Student: The target is the bacterial ribonuclease VapC, with this sequence: MNGDFIWDTNIVIALFKNDEKVISKLKKANQICLPSIVLGELYYGANNSIKKVENTLKINTLANVVNVLHCDKETASFYGAIKYNLKKAGTPIPENDIWIAAVAMQKGLTLVSRDRHFESIPGLSLESW

The starting minibinder is: NRERRLESRLHRLLVPFIIGIDSYYSLRFKLENGEELSEEEREAIEEFRELAREILEVLEEILEERRENGEDDDEIDERIERAIEFFREFLAD

Here is the predicted structure of the unmutated complex.
Amino acid sequence: MNGDFIWDTNIVIALFKNDEKVISKLKKANQICLPSIVLGELYYGANNSIKKVENTLKINTLANVVNVLHCDKETASFYGAIKYNLKKAGTPIPENDIWIAAVAMQKGLTLVSRDRHFESIPGLSLESW
Amino acid sequence: NRERRLESRLHRLLVPFIIGIDSYYSLRFKLENGEELSEEEREAIEEFRELAREILEVLEEILEERRENGEDDDEIDERIERAIEFFREFLAD
């Protein structure tokens, strides 16, 4: 769907760091979605941060406003197929990235990431901001 | 479409809100420790809270616009209501 995006962790971090490209794209986006897995990575980062309270508020602000996407049995089916194909191709990627890609493919949404690992997944709609 | 314009406005307001959190909490910390704030610092606190009020108003308008358009999706509407409650709680603090 045009204008509907799923964000990877590095895009959220870029927003928190006032990245002009991400900000410009956010202002034009129709809907922003975050996988629960991405929130987990963000909350882990906040717990390691000197600015835990502030960073948690930033994460909570997004989590309460954007569409948070959870994994279900259909997600698991996409995960299994993606992981099998990555192993067969000899191009493994981190486990969390496979789940993020599975959510994106399940929902038919464009994943936004600066991580080139996702280029190994055929059929994934991918943008880099 | 009015709903899409409201969502675009929401995103435009969320940016300065998220980015401004660090400065806001720094000023709130000074205030809570009994430090005197400059006129400019007091204005910055109120401007940030006004931004939260604007976000709340837009969220309420989105929910109303959805109702007027006959859009009925419990999951989407509950998400908007949780966002409204989040900003109401922020403003009550």

Tutor: All structures and binding effects discussed here are computed predictions, and none is a measurement.

Student: What does S8T/I18L do to the starting design?

Tutor: It is predicted to bind much worse. Binder S8 hydrogen-bonds to the backbone of target K27, which threonine only grazes. Binder I18 nestles against target F16, K58 and L62, whereas leucine rests on T61 and L62. Either the lost bond or the altered hydrophobic fit could be responsible, and the parent stays.

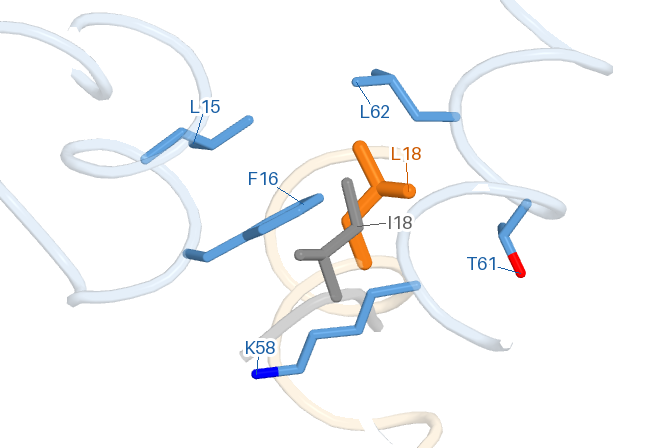
I18L beside target F16, K58, T61 and L62, with the old side chain gray, the new one orange and target residues blue. Only one of the repeated predictions is pictured each time, with dashes for its possible hydrogen bonds; the description keeps to bonds found in a majority of the models.

Student: And E7H/I21V/Y25H?

Tutor: This design is predicted to bind better and becomes the parent. In the binder's first helix, V21 keeps isoleucine's contacts with target E54, L57 and K58. H25 lies against target V53 and E54, as tyrosine does, and adds a hydrogen bond to E54. Binder position 7 hardly engages the target either way. The new bond may help, but no mutation is tested alone.

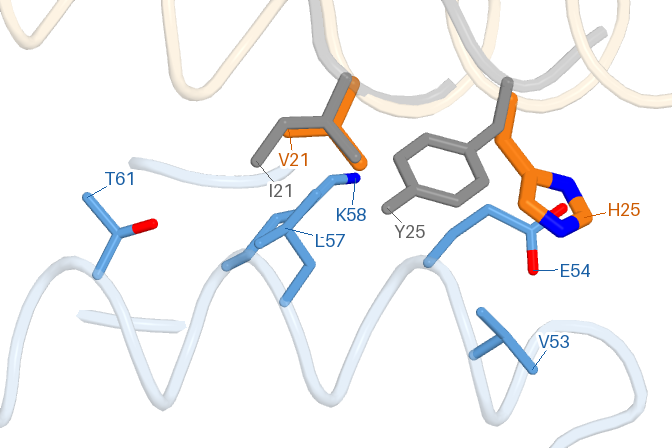
I21V and Y25H near target V53, E54, L57 and K58.

Student: How does I18R/F29V/R82A fare on that parent?

Tutor: It is predicted to be severely damaging, with no reliable placement on the target. In the parent, binder F29 and R82 make little or no contact, while I18 occupies the largely hydrophobic patch at target F16 and L62. Burying a charge there is the likeliest problem.

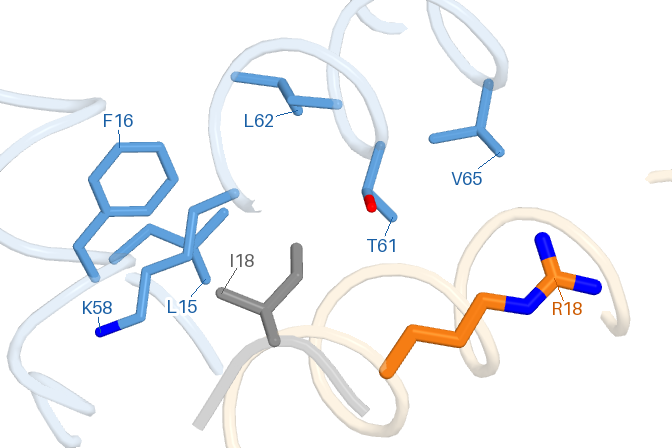
I18R among target L15, F16, K58 and L62.

Student: What about S8A/L10T/I18K?

Tutor: Much worse binding is predicted, again without a dependable bound structure. Binder A8 lacks the hydroxyl that bonds to target K27, and T10 is more polar than the leucine touching target V65. K18 also brings a positive charge to the hydrophobic patch, which fits the suspicion about arginine.

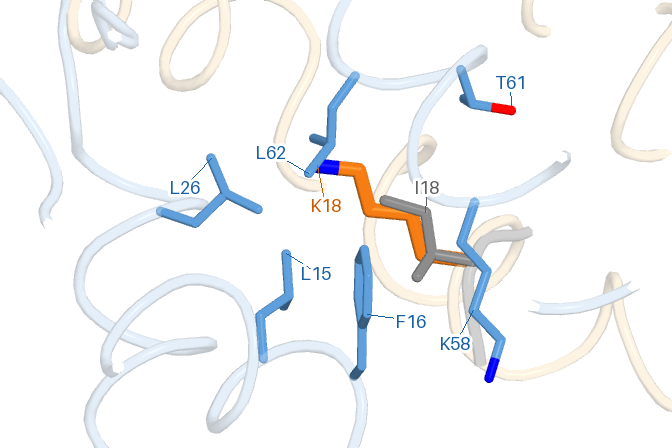
I18K laid onto the parent's pose, near target F16, K58 and L62.

Student: What happens with R79K/F86D/F90S, in the third helix?

Tutor: The design is predicted to bind far worse. Binder position 79 trades contact with target N67 for hydrogen bonds to the backbone of A63 and V66. The binder's F86 ring covers target N60, T61 and N64, but aspartate only hydrogen-bonds to N64, and S90 loses a faint touch on target L57. The new polar bonds apparently cannot compensate for the missing aromatic surface.

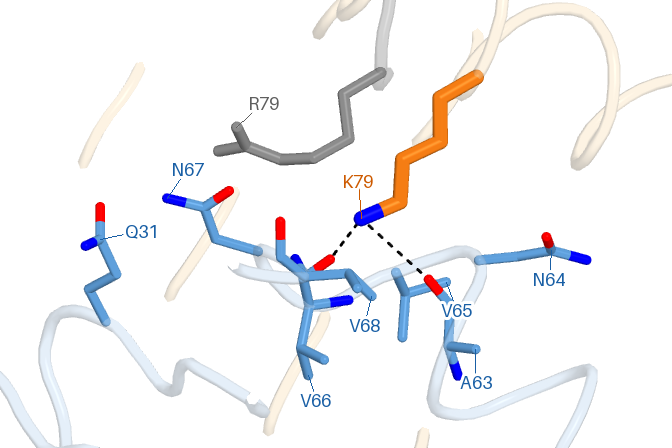
R79K near target A63, N64, V66 and N67.

Student: And I18R/D22S/A83G?

Tutor: The predicted damage is large, and the binder's position becomes uncertain. S22 cannot form the salt bridges that binder D22 makes with target K51 and K58. G83 removes the methyl touching target V65 and may loosen the helix. With a charge at binder position 18 as well, the other mutations are hard to judge.

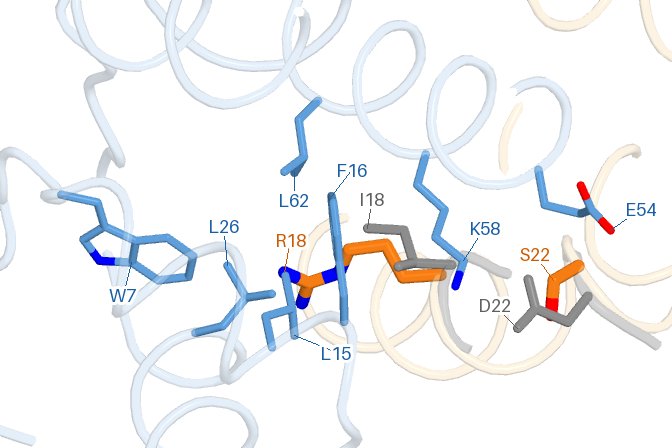
I18R and D22S laid onto the parent's pose, near target F16, E54, K58 and L62.

Student: What comes of V15M/I19V/R79T?

Tutor: It is predicted to bind much worse. Binder V15 touches target I23, L26 and K27, while methionine reaches L15 and L26. Binder V19 keeps the contact with target N18, and T79 gains a hydrogen bond to target N67. Further along, binder I18 loses target K58 and binder D22 loses target K51, so the longer methionine may be unseating the helix.

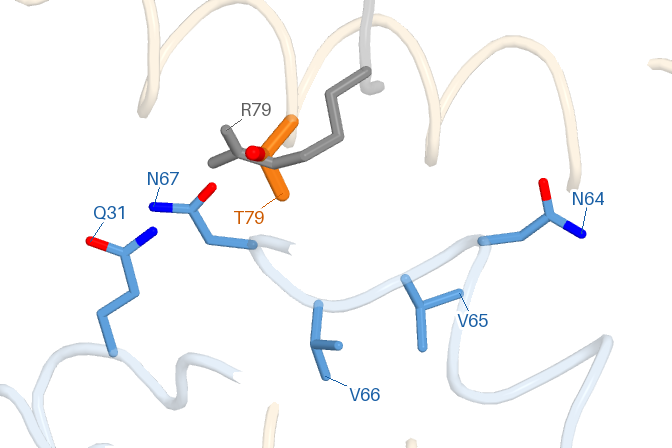
R79T beside target V66 and N67.

Student: How about D22N/R79E/F87V?

Tutor: Here the prediction is worse binding. Binder N22 exchanges the salt bridges for a hydrogen bond to the backbone of target E54, while binder H25 loses its bond to E54. Binder E79 still touches target N67, and position 87 remains marginal. The weakened contacts around target E54 and K58 may explain the decline.

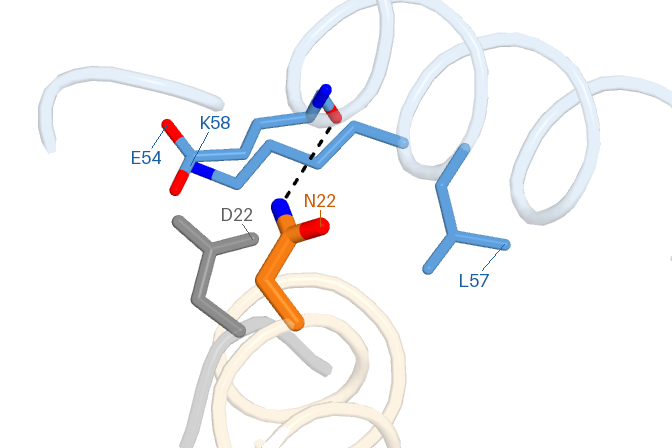
D22N near target E54, L57 and K58, with the parent laid onto the new pose.

Student: What does H11G/F17H/V21I do?

Tutor: It is predicted to be highly damaging, leaving no trustworthy docked arrangement. Binder H11 hydrogen-bonds to the backbone of target L26 and A29, an anchor that glycine cannot supply. H17 puts a more polar ring where phenylalanine meets target T61. Since I21 merely restores the starting residue, the other mutations are more suspect.

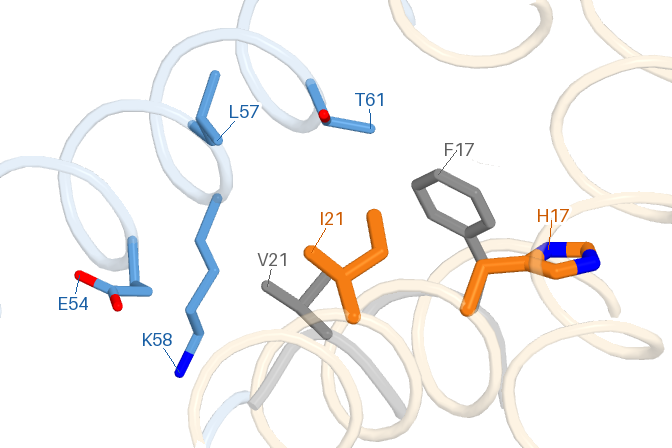
V21I and F17H near target E54, L57, K58 and T61.

Student: And F17M/V21H?

Tutor: The pair is predicted to be tolerated, with binding about unchanged. Binder M17 only brushes target T61, but H21 hydrogen-bonds to it and keeps valine's contacts with target L57 and K58. Binder D22 loses both its salt bridge to target K51 and its unfavorable closeness to E54. Gains and losses may cancel, and the parent is kept.

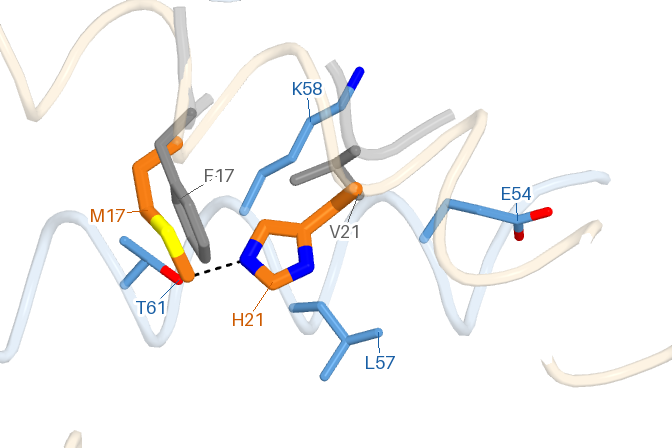
V21H and F17M around target L57, K58 and T61.

Student: What is the outcome for V21L/R79Y?

Tutor: This design is predicted to bind worse. Binder Y79 spreads over target V65, V66 and N67. Binder L21, however, gives up target E54 and K58 while gaining T61, and binder I18 loses target K58 and L62. Extra contact at the edge seems a poor exchange for a looser center.

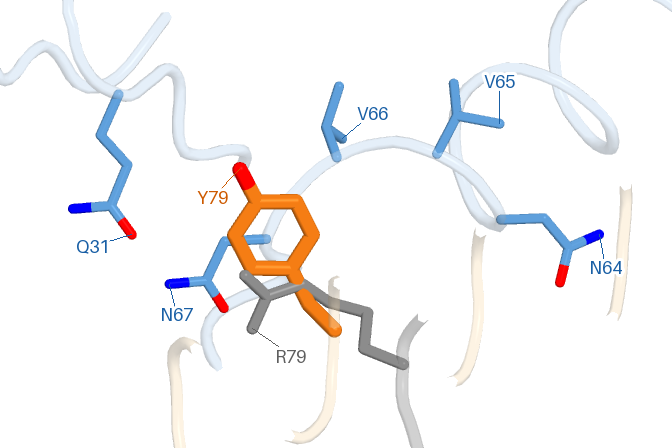
R79Y beside target V65, V66 and N67.

Student: And for L14V/H25F?

Tutor: Worse binding is expected. Binder V14 still meets target V65. F25 adds contact with target L57 but cannot hydrogen-bond to E54, and binder H11 loses its bond to target A29. Those lost bonds may outweigh the added hydrophobic contact.

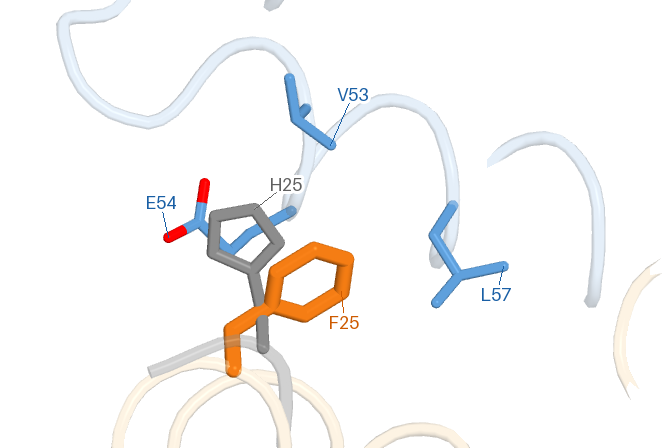
H25F near target V53, E54 and L57.

Student: What about D22S/F29V?

Tutor: It is predicted to be advantageous and becomes the new parent. Binder S22 gives up the salt bridges, instead hydrogen-bonding to target K58 and the backbone of F16, and no longer puts a negative charge beside target E54. Binder V29 touches E54, where phenylalanine has no lasting contact.

The binder also settles differently, with I18 now against target L26, L62 and V65, and H11 bonding to target N30. The smaller side chains may permit this fit, though their contributions cannot be separated. Both appear earlier alongside I18R, which probably masks any benefit.

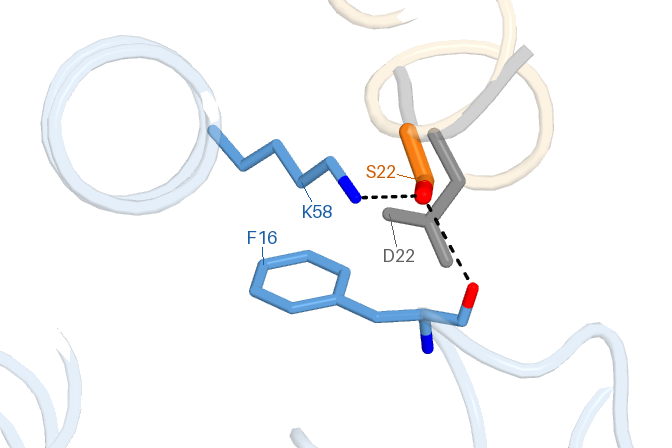
D22S beside target F16 and K58, with the previous parent laid onto the new pose.

Student: How does I18M/V21I fare from there?

Tutor: It is predicted to bind far worse. Binder M18 keeps target L62 but swaps L26 and V65 for F16 and T61. Binder I21 keeps target K58 and loses T61, while binder H25 loses a hydrogen bond to the backbone of target L57. This arrangement may depend on the compact, branched shapes of the parent's residues.

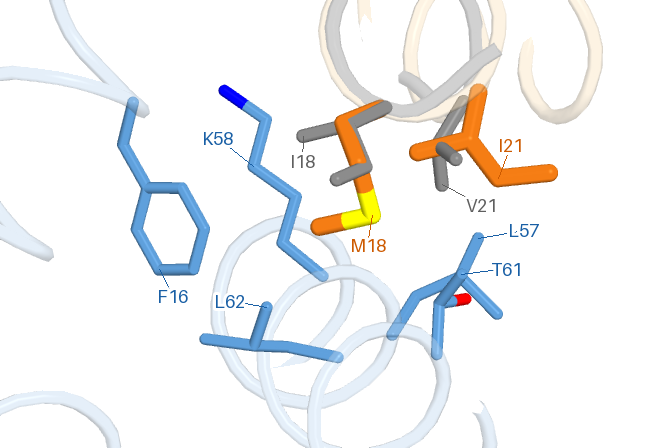
I18M and V21I near target F16, K58, T61 and L62, with the parent laid onto the new pose.

Student: And V15T/S26T/E57A?

Tutor: These mutations are predicted to be tolerated, without a gain, so the parent stands. Binder T15, similar in shape to valine, still touches target K27. Binder T26 retains serine's hydrogen bond to target E54 and adds some contact there. Binder position 57, in the second helix, stays off the interface.

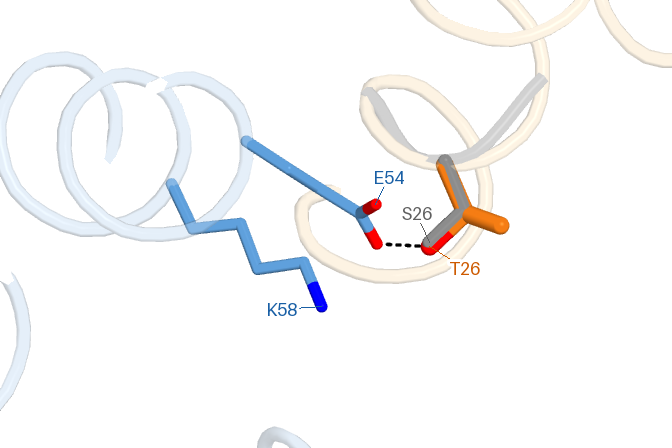
S26T beside target E54 and K58.

Student: What does R12D/S26T do?

Tutor: Predicted binding is about the same, and neither mutation is carried forward. Binder position 12 has no persistent target contact in this arrangement, which probably explains why reversing its charge matters little. Binder T26 again preserves the bond to target E54.

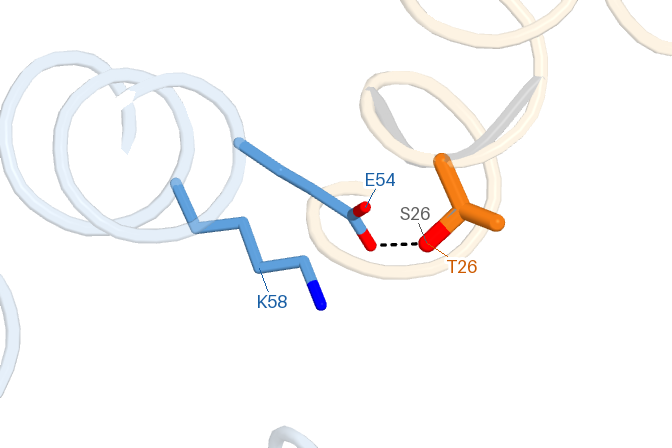
S26T near target E54 and K58.

Student: And I19V/F86M/F87M?

Tutor: The design is predicted to bind much worse. Binder I19 lies against target I23, L26 and K27, but valine meets N18 instead. Binder M86 keeps target T61 and N64, while M87 scarcely reaches V65, which phenylalanine contacts well. The binder moves, and its F17 also loses target V65. Reduced hydrophobic bulk plausibly undermines the fit.

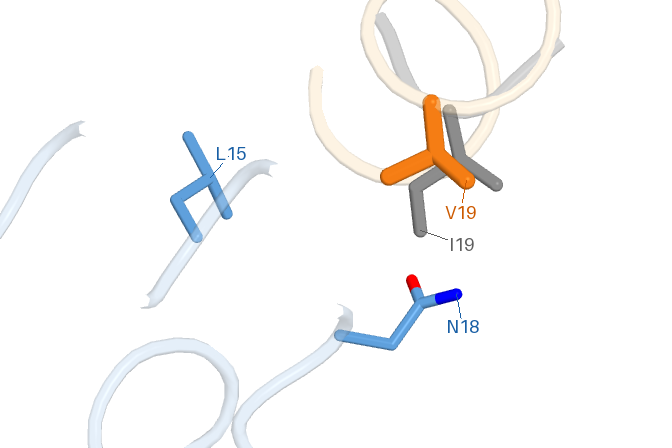
I19V near target L15 and N18, with the parent laid onto the new pose.

Student: Which design is best overall?

Tutor: The one carrying E7H/I21V/D22S/Y25H/F29V, which is predicted to bind far better than the start and has a confidently modelled interface.

Its sequence is: NRERRLHSRLHRLLVPFIIGVSSYHSLRVKLENGEELSEEEREAIEEFRELAREILEVLEEILEERRENGEDDDEIDERIERAIEFFREFLAD

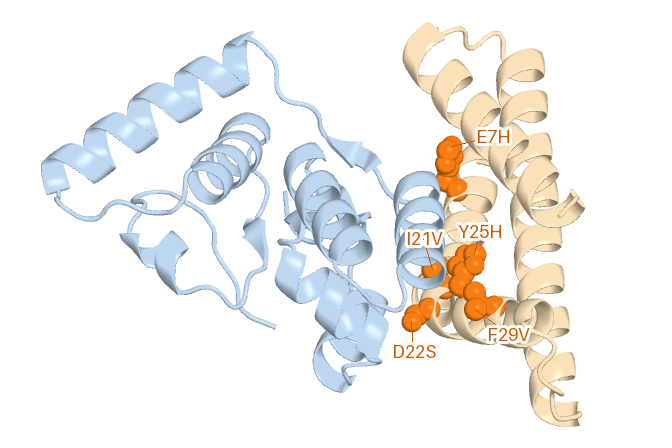
The whole final complex, with the target pale blue, the binder pale orange and side chains that differ from the start as orange spheres.

Student: So what does this target want from a binder?

Tutor: The predictions favor a helix that lays hydrophobic side chains across target I23, L26, L62 and V65. Binder I18 is central, flanked by L14, F17 and I19, while F86 and F87 cover target T61, N64 and V65 from the third helix.

Around that center, they favor hydrogen-bonding residues on the binder: H11 for the backbone of target A29 and N30, S22 for F16 and K58, H25 for L57 and T61, and serine or threonine at 26 for E54. Valine suits binder positions 21 and 29, while 12 and 57 look permissive.

They argue against replacing binder I18, especially with a charged residue, and against stripping away H11 or the third helix's aromatic rings. Because the mutations come in groups, these preferences for individual positions remain inferences.